# Reading a Binder Interface, One Step at a Time

The target is a carboxymuconolactone decarboxylase family protein from Pseudomonas, and the sequence shown may be one domain of it. The family takes its name from an enzyme in the bacterial breakdown of aromatic compounds.

Target sequence: MSDVLDGRSIRTAVMGERFVERAMSSANEFTLPLQEFINDHAWGSVWLREGIPLKLRSLVTVAVLTALKSPKELSGHVRGALNNGCTPEEIREVILHCAVYAGVPASAEGFRVANAVIEEATSEPVCS

The target's site combines its N-terminal stretch, from S2 to R18, with the segments around W47 to R57 and L82 to E89, and a little of its C-terminal end. Greasy residues such as V4, L5, A13 and L54 sit among charged ones: D3, D6, E17 and E89 are acidic, while R18, R49 and R57 are basic.

The binder is a minibinder of 84 residues, facing this site mainly with its second and third helices and the loop after them.

Starting design: SRFRDLLKEYFSEKRLMLLLRFLRQGNPAGAFNYFYRTVREGEGQEPKIVANESKMSPEQRAELEKDAEELKALAEEVLREVQQ

Modelled complex:
Amino acid sequence: MSDVLDGRSIRTAVMGERFVERAMSSANEFTLPLQEFINDHAWGSVWLREGIPLKLRSLVTVAVLTALKSPKELSGHVRGALNNGCTPEEIREVILHCAVYAGVPASAEGFRVANAVIEEATSEPVCS
Amino acid sequence: SRFRDLLKEYFSEKRLMLLLRFLRQGNPAGAFNYFYRTVREGEGQEPKIVANESKMSPEQRAELEKDAEELKALAEEVLREVQQ
């Protein structure tokens, strides 16, 4: 593995600089160990691996968070999926798939969260 | 080229390696979203999603792929310079 890349740099590429900065700056003595674990292990041990593309990792994550009914985490990872080049249509299909295996209520909440993020992220700004 | 100047200004060795990871995984939309987000943040601007392949005509996809090959070649060149 490259010793130049680390978990924080992968996390930043996928989730965005502002997302990572807020996560780290919001941490305190009690919560910091979780953020360090997320950087070092979720990102540094799993996401850094090249066994499947980053794009597919985002779609798997969207599916898991939909099934777990974790809307705050899902919101961030829908944005991360778009950053990663996943299309709104791919995200839709993944969440719809969850209706079959995790139930309609989980899928319905997943749709609500994802739709809000997609509308916000893909809206054209008013330009001067 | 404009890509070359931006790569030299805003992309560290780590960022170049990440950009190339997107490009080498056959993910031009992800690559350009990362590229322009990095530039916009460096210029103090709000990042945005710039590429959505599902909305592209075949001609737009061909152009995206052509631009991605150019960006890949330039990123490889700049990375070699940084690593010297």

Both the structures and the verdicts on binding here are computed, not measured in a laboratory. Each step tests one or more mutations on the baseline, the best design so far.

## 1. Positions 54 and 67

Problem: The baseline is the starting design. Two mutations come together: S to G at position 54, in the binder's long loop, and D to N at position 67, in its fourth helix. How does predicted affinity respond?

Solution: It rises, so G54 and N67 join the baseline. S54 packs against target T87 and hydrogen-bonds to target E89; G54 has almost no contact with either. Position 67 has no steady target contact before or after. The contacts don't explain the gain, and the pair leaves open which mutation matters.

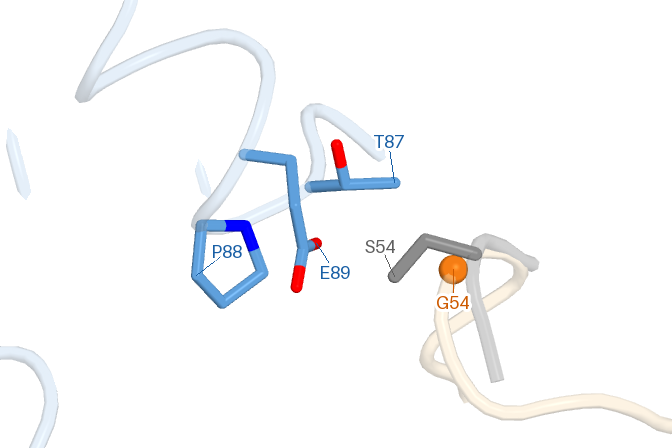
Close-up of S to G at position 54, old side chain gray and new one orange, with target residues T87, P88 and E89 in blue. The close-ups each come from a single predicted structure, whose polar contacts are dashed; the text goes by what most predictions agree on, which may be fewer bonds.

## 2. Position 34

Problem: Helix 3 of the binder carries Y34. What does Y to L at position 34 do?

Solution: The mutant is predicted to bind worse, and the baseline stays. Y34 packs on target A13, whereas L34 has no steady target contact. The pose also shifts, and binder N33 loses its hydrogen bond to the backbone of target L82. Probably the smaller leucine cannot replace the broad aromatic surface.

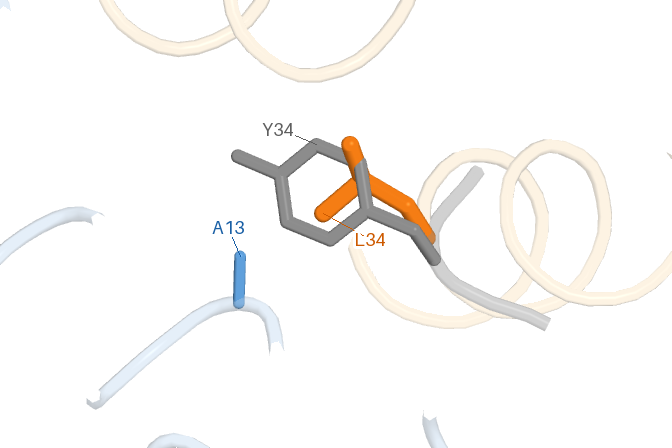
Close-up of Y to L at position 34, with target residue A13.

## 3. Position 37

Problem: One turn further along helix 3 sits R37. The mutation is R to K at position 37, which keeps the positive charge. Is charge enough?

Solution: Apparently not: predicted affinity falls sharply, and R37 stays. The arginine side chain hydrogen-bonds to the backbone of target T12 and A13; K37 only grazes that area. The likely cost is the loss of those hydrogen bonds, which the retained charge does not make up for.

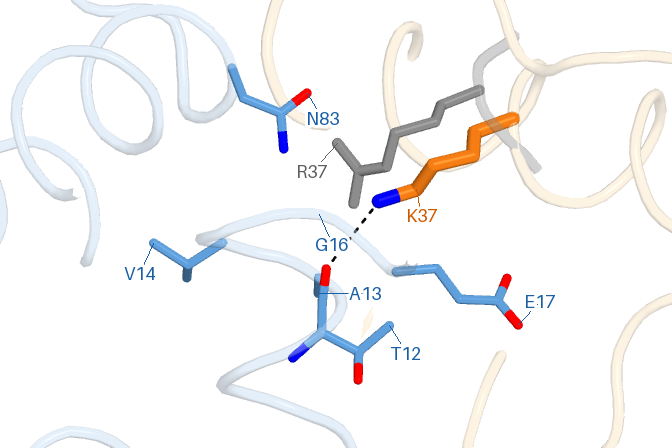
Close-up of R to K at position 37, with target residues T12, A13, V14, G16, E17 and N83.

## 4. Position 41

Problem: E41 lies near the end of helix 3. How does E to K at position 41, a reversal of charge, score?

Solution: The predicted effect is roughly neutral, so the baseline is unchanged. E41 packs on target E17 despite their like charges. K41 still packs there and adds a salt bridge with target E21. Better charge pairing on paper seems to bring no net gain at this spot.

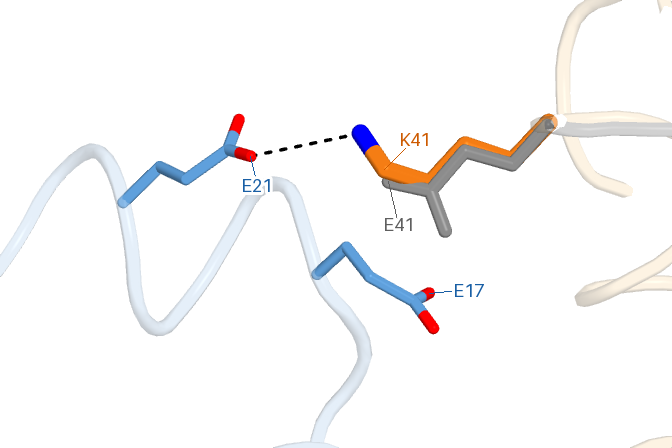
Close-up of E to K at position 41, with target residues E17 and E21.

## 5. Position 29

Problem: At the start of helix 3 is the small residue A29. Does A to V at position 29 help by adding bulk?

Solution: Predicted binding is about the same, and A29 stays. Alanine scarcely meets target G85, while V29 packs on it. Nearby, binder I49 and V50 also gain contacts, with target R79 and E124, but M17 loses its contact with target M1. More contact does not translate into a better prediction.

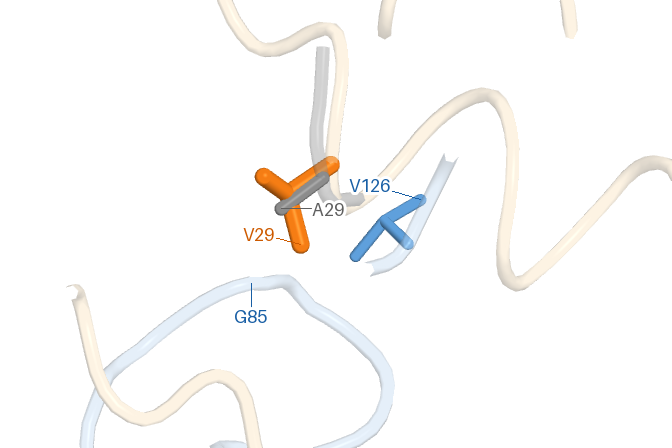
Close-up of A to V at position 29, with target residues G85 and V126.

## 6. Positions 30 and 53

Problem: This step pairs G to E at position 30, in helix 3, with E to D at position 53, in the long loop. What becomes of the complex?

Solution: The double mutant is predicted to bind far worse, and neither mutation is kept. In the baseline, G30 lies close to target N83, N84 and G85, and E53 lightly touches target T87. The mutant's predicted pose is too uncertain for its contacts to be read. A large charged side chain at position 30 may lack room, but the pair does not isolate it.

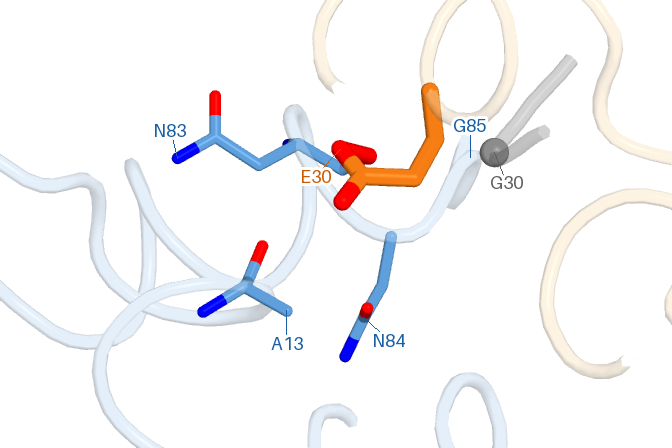
Close-up of G to E at position 30, with target residues A13, N83, N84 and G85.

## 7. Position 18

Problem: L18 sits on helix 2, facing the target's N-terminal stretch. What follows from L to I at position 18, a change of shape at equal size?

Solution: The mutant outperforms the baseline in silico, and I18 is carried forward. L18 packs on target L5, S9, I10 and A13; I18 keeps all but I10. Greasy character is preserved, yet the contact list does not explain why isoleucine scores better.

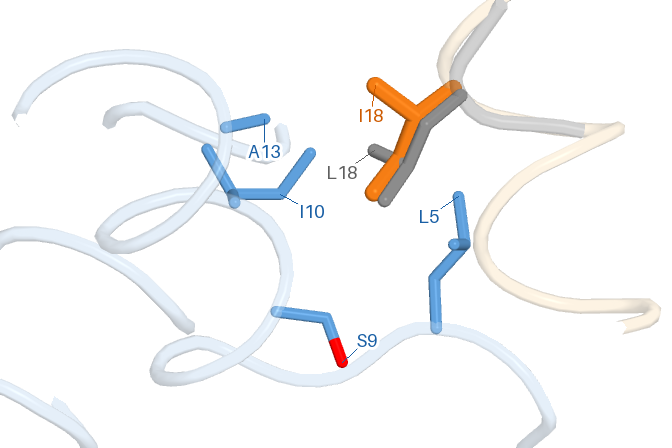
Close-up of L to I at position 18, with target residues L5, S9, I10 and A13.

## 8. Positions 37, 53 and 55

Problem: Three mutations arrive together: R to I at position 37 in helix 3, and E to R at position 53 and K to R at position 55 in the loop. How does the trio fare?

Solution: It is expected to reduce affinity greatly, so the baseline holds. I37 loses R37's hydrogen bonds to the backbone of target T12 and A13. R55 loses K55's salt bridge with target E89, while R53 gains packing on target T122. Losing polar contacts at two positions plausibly hurts, though their shares cannot be separated.

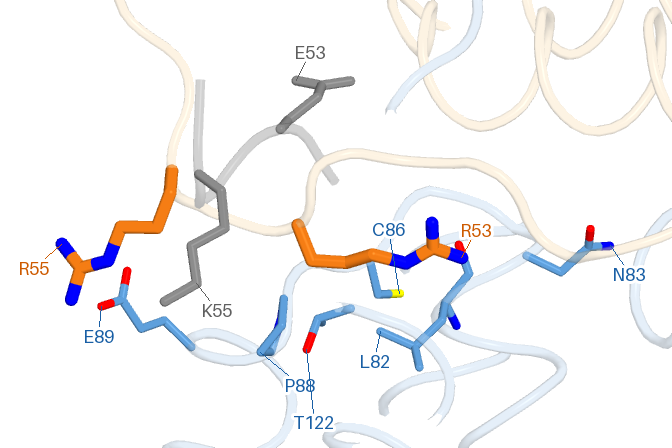
Close-up of E to R at position 53 and K to R at position 55, the old binder laid onto the new pose, with target residues L82, N83, C86, P88, E89 and T122.

## 9. Positions 27, 41 and 52

Problem: Now N to Y at position 27, in the loop after helix 2, joins E to V at position 41 and N to W at position 52, in the long loop. Do larger or greasier side chains help?

Solution: The combination underperforms in silico and is dropped. N27 hydrogen-bonds to the backbone of target N84; Y27 packs on target P53 and K55 instead. V41 still packs on target E17, and W52 makes only slight contact, as N52 does. The lost hydrogen bond is a plausible cause, not an isolated one.

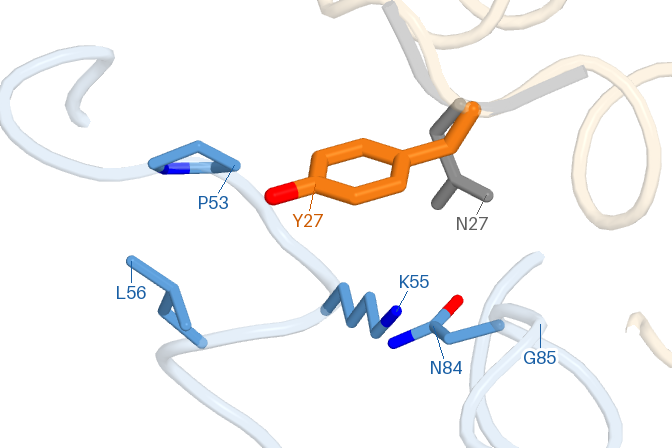
Close-up of N to Y at position 27, with target residues P53, K55, L56, N84 and G85.

## 10. Positions 21 and 41

Problem: R21 is on helix 2. The step combines R to H at position 21 with E to N at position 41. What is the predicted effect?

Solution: Negative, and the baseline remains. R21 hydrogen-bonds to the backbone of target W47, L48 and R49 and packs on target L48 and L54. H21 loses all of this and packs on target L5. N41 gains a hydrogen bond to target E17. The shorter histidine probably cannot replace arginine's contacts, though two mutations changed.

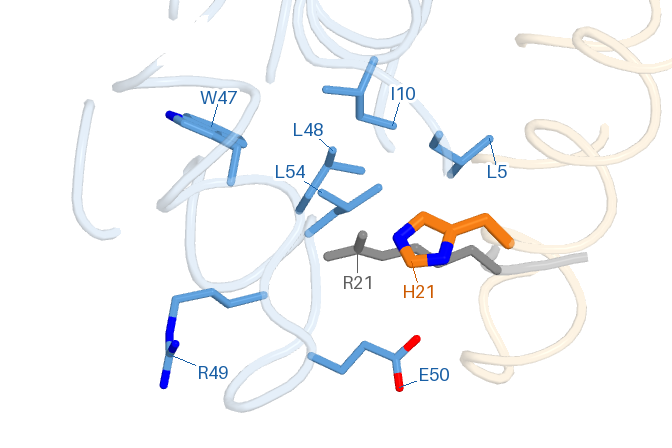
Close-up of R to H at position 21, with target residues L5, I10, W47, L48, R49, E50 and L54.

## 11. Position 46

Problem: E46 opens the stretch of loop that faces target R18. How much does E to S at position 46 matter?

Solution: Little: predicted affinity is about level, and E46 stays. The glutamate forms a salt bridge with target R18, and S46 forms a hydrogen bond to the same residue. One polar contact seems to stand in for the other.

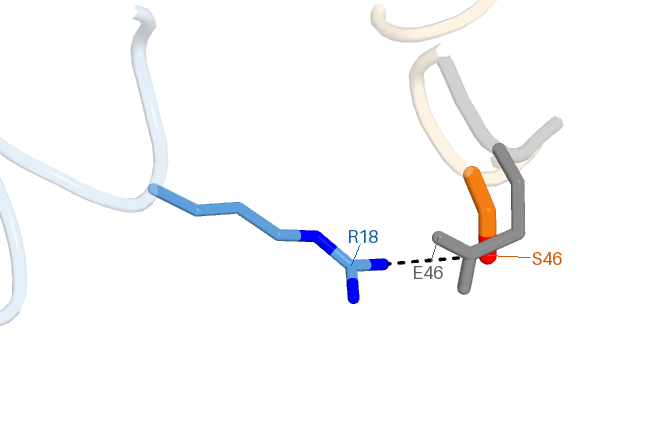
Close-up of E to S at position 46, with target residue R18.

## 12. Positions 14, 37 and 52

Problem: Three mutations are combined: K to A at position 14 in helix 2, R to N at position 37 in helix 3, and N to Y at position 52 in the loop. Where does the prediction land?

Solution: Close to the baseline, which is kept. A14 gives up K14's salt bridge with target D6 but packs on target D3, V4 and L5. N37 loses R37's backbone hydrogen bonds, and Y52 touches the target only lightly. The pose shifts too, so gains and losses may offset each other; the contacts cannot settle it.

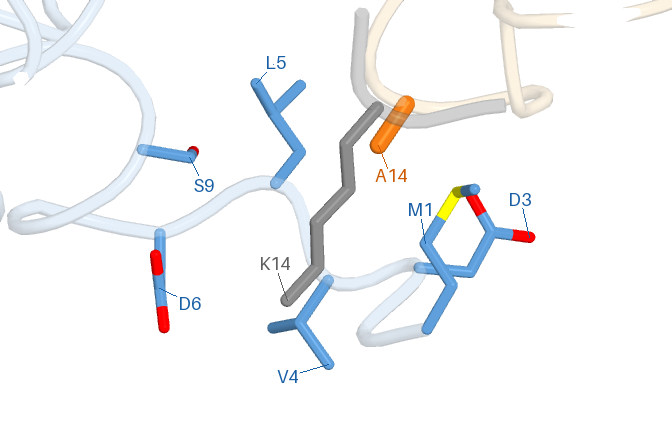
Close-up of K to A at position 14, with target residues M1, D3, V4, L5, D6 and S9.

## 13. Positions 22 and 37

Problem: F to M at position 22, on helix 2, comes with R to P at position 37. Can a flexible greasy residue replace an aromatic one in this setting?

Solution: The pair is predicted to bind worse, and the baseline stands. F22 packs on target L54 and N84; M22 keeps L54 but trades N84 for A13. P37 has no steady target contact, so R37's hydrogen bonds to the backbone of T12 and A13 are gone. Either change could contribute.

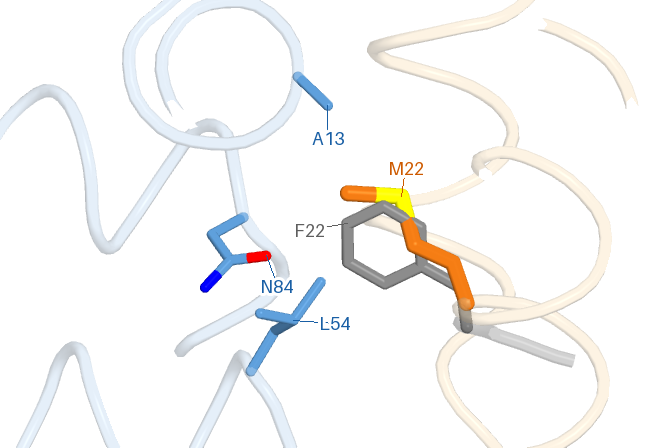
Close-up of F to M at position 22, with target residues A13, L54 and N84.

## 14. Positions 21 and 37

Problem: Two arginines change at once: R to K at position 21 and R to Y at position 37. How well do the replacements serve?

Solution: Predicted affinity drops by a large margin, so both arginines stay. K21 forms a salt bridge with target E50 and packs on target L54, but loses R21's hydrogen bonds to the backbone of W47, L48 and R49. Y37 packs on target G16 and hydrogen-bonds to the backbone of target E17, not T12 and A13. The new contacts seem not to compensate.

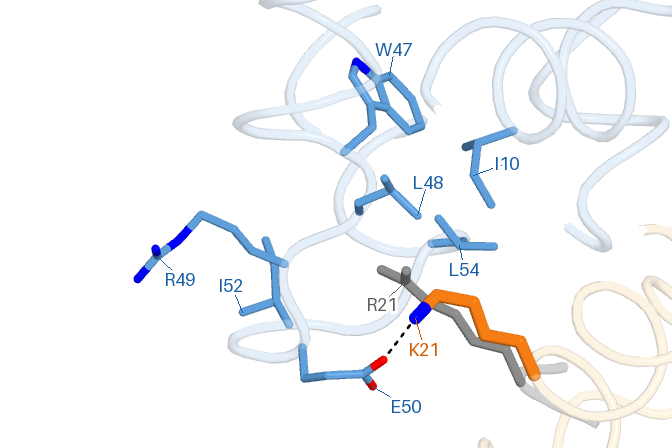
Close-up of R to K at position 21, with target residues I10, W47, L48, R49, E50, I52 and L54.

## 15. Position 53

Problem: The loop residue E53 now changes alone, E to A at position 53. Does removing its charge matter?

Solution: Hardly; the prediction is about the same, and the baseline keeps E53. That side chain only brushes target T87, and A53 has no steady contact. With so little to lose, a near-neutral result is unsurprising.

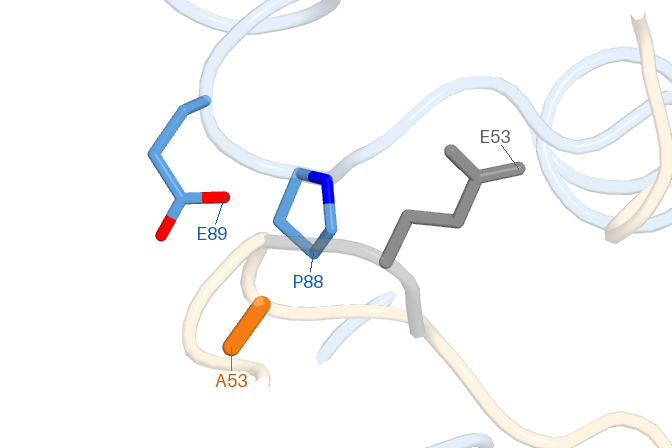
Close-up of E to A at position 53, the old binder laid onto the new pose, with target residues P88 and E89.

## 16. Position 22

Problem: Position 22 returns alone, with F to Y, which keeps the ring and adds a hydroxyl. What does the hydroxyl do?

Solution: The mutation is expected to enhance affinity, and Y22 enters the baseline. Like F22, it packs on target L54 and N84, and it adds a hydrogen bond to N84. The likely benefit is a polar contact gained without giving up aromatic packing.

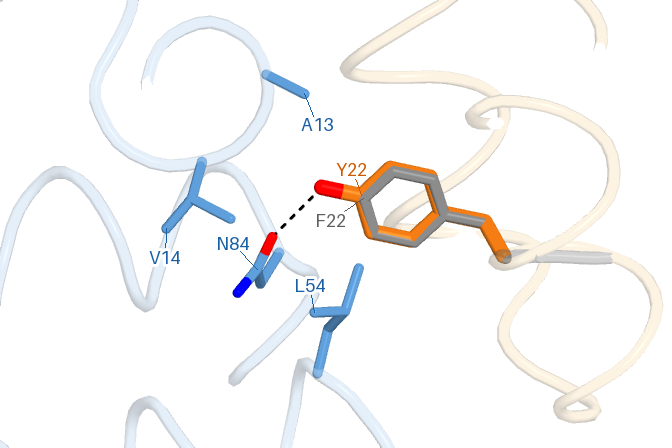
Close-up of F to Y at position 22, with target residues A13, V14, L54 and N84.

## 17. Positions 13, 25 and 49

Problem: Three mutations act together: E to R at position 13 and Q to E at position 25, both on helix 2, and I to F at position 49 in the loop. What is their joint effect?

Solution: Positive in prediction, and all three are carried forward. E13 packs on target V4, while R13 packs on target D3, where opposite charges may help. E25 keeps Q25's contacts with target P53 and L54. F49 leaves target L82 and N83 to pack on V126. No single mutation can claim the gain.

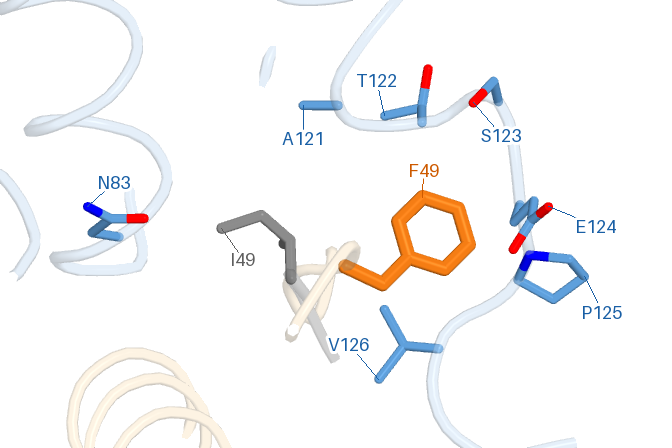
Close-up of I to F at position 49, with target residues N83, A121, T122, S123, E124, P125 and V126.

## The final design

This last baseline is the overall best, predicted to bind far better than the starting design.

Final design: SRFRDLLKEYFSRKRLMILLRYLREGNPAGAFNYFYRTVREGEGQEPKFVANEGKMSPEQRAELEKNAEELKALAEEVLREVQQ

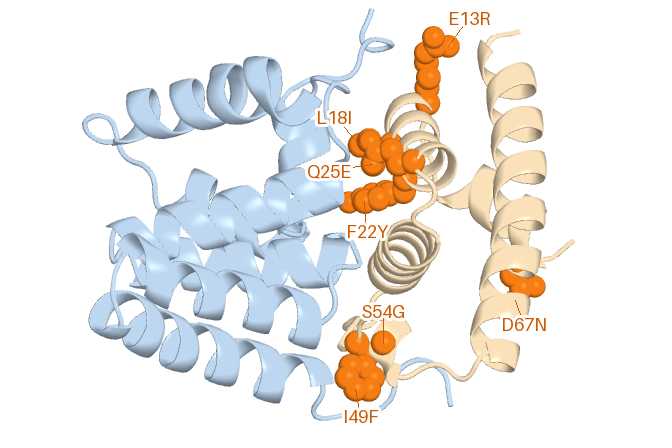
The whole final complex, target pale blue and binder pale orange, with side chains that differ from the start as orange spheres.

## What this target wants from a binder

The predictions favor a second helix that is greasy at position 18, aromatic at position 22 and arginine at position 21. Isoleucine suits position 18, facing target L5, S9 and A13. Tyrosine at position 22 joins packing on L54 to a hydrogen bond with N84. Both replacements for R21 lose its hydrogen bonds to the target backbone at W47 to R49 and score worse, though always alongside another mutation.

On helix 3, Y34 is favored over leucine against target A13. R37 is best kept for its hydrogen bonds to the backbone of T12 and A13: lysine alone is predicted to be very costly. Asparagine there comes out neutral, but only in a combination, so the rule is not absolute.

In the loops, N27 and K55 look worth keeping for their polar contacts with target N84 and E89, although each was tested only in company. Arginine at position 13, glutamate at position 25 and phenylalanine at position 49 are favored as a set.

Positions 29, 41, 46 and 53 each tolerate a single mutation with little predicted change. The predictions advise against trading arginine's backbone hydrogen bonds for charge alone, and suggest caution with a bulky charged residue at position 30. Extra contacts by themselves are no guarantee of a better prediction.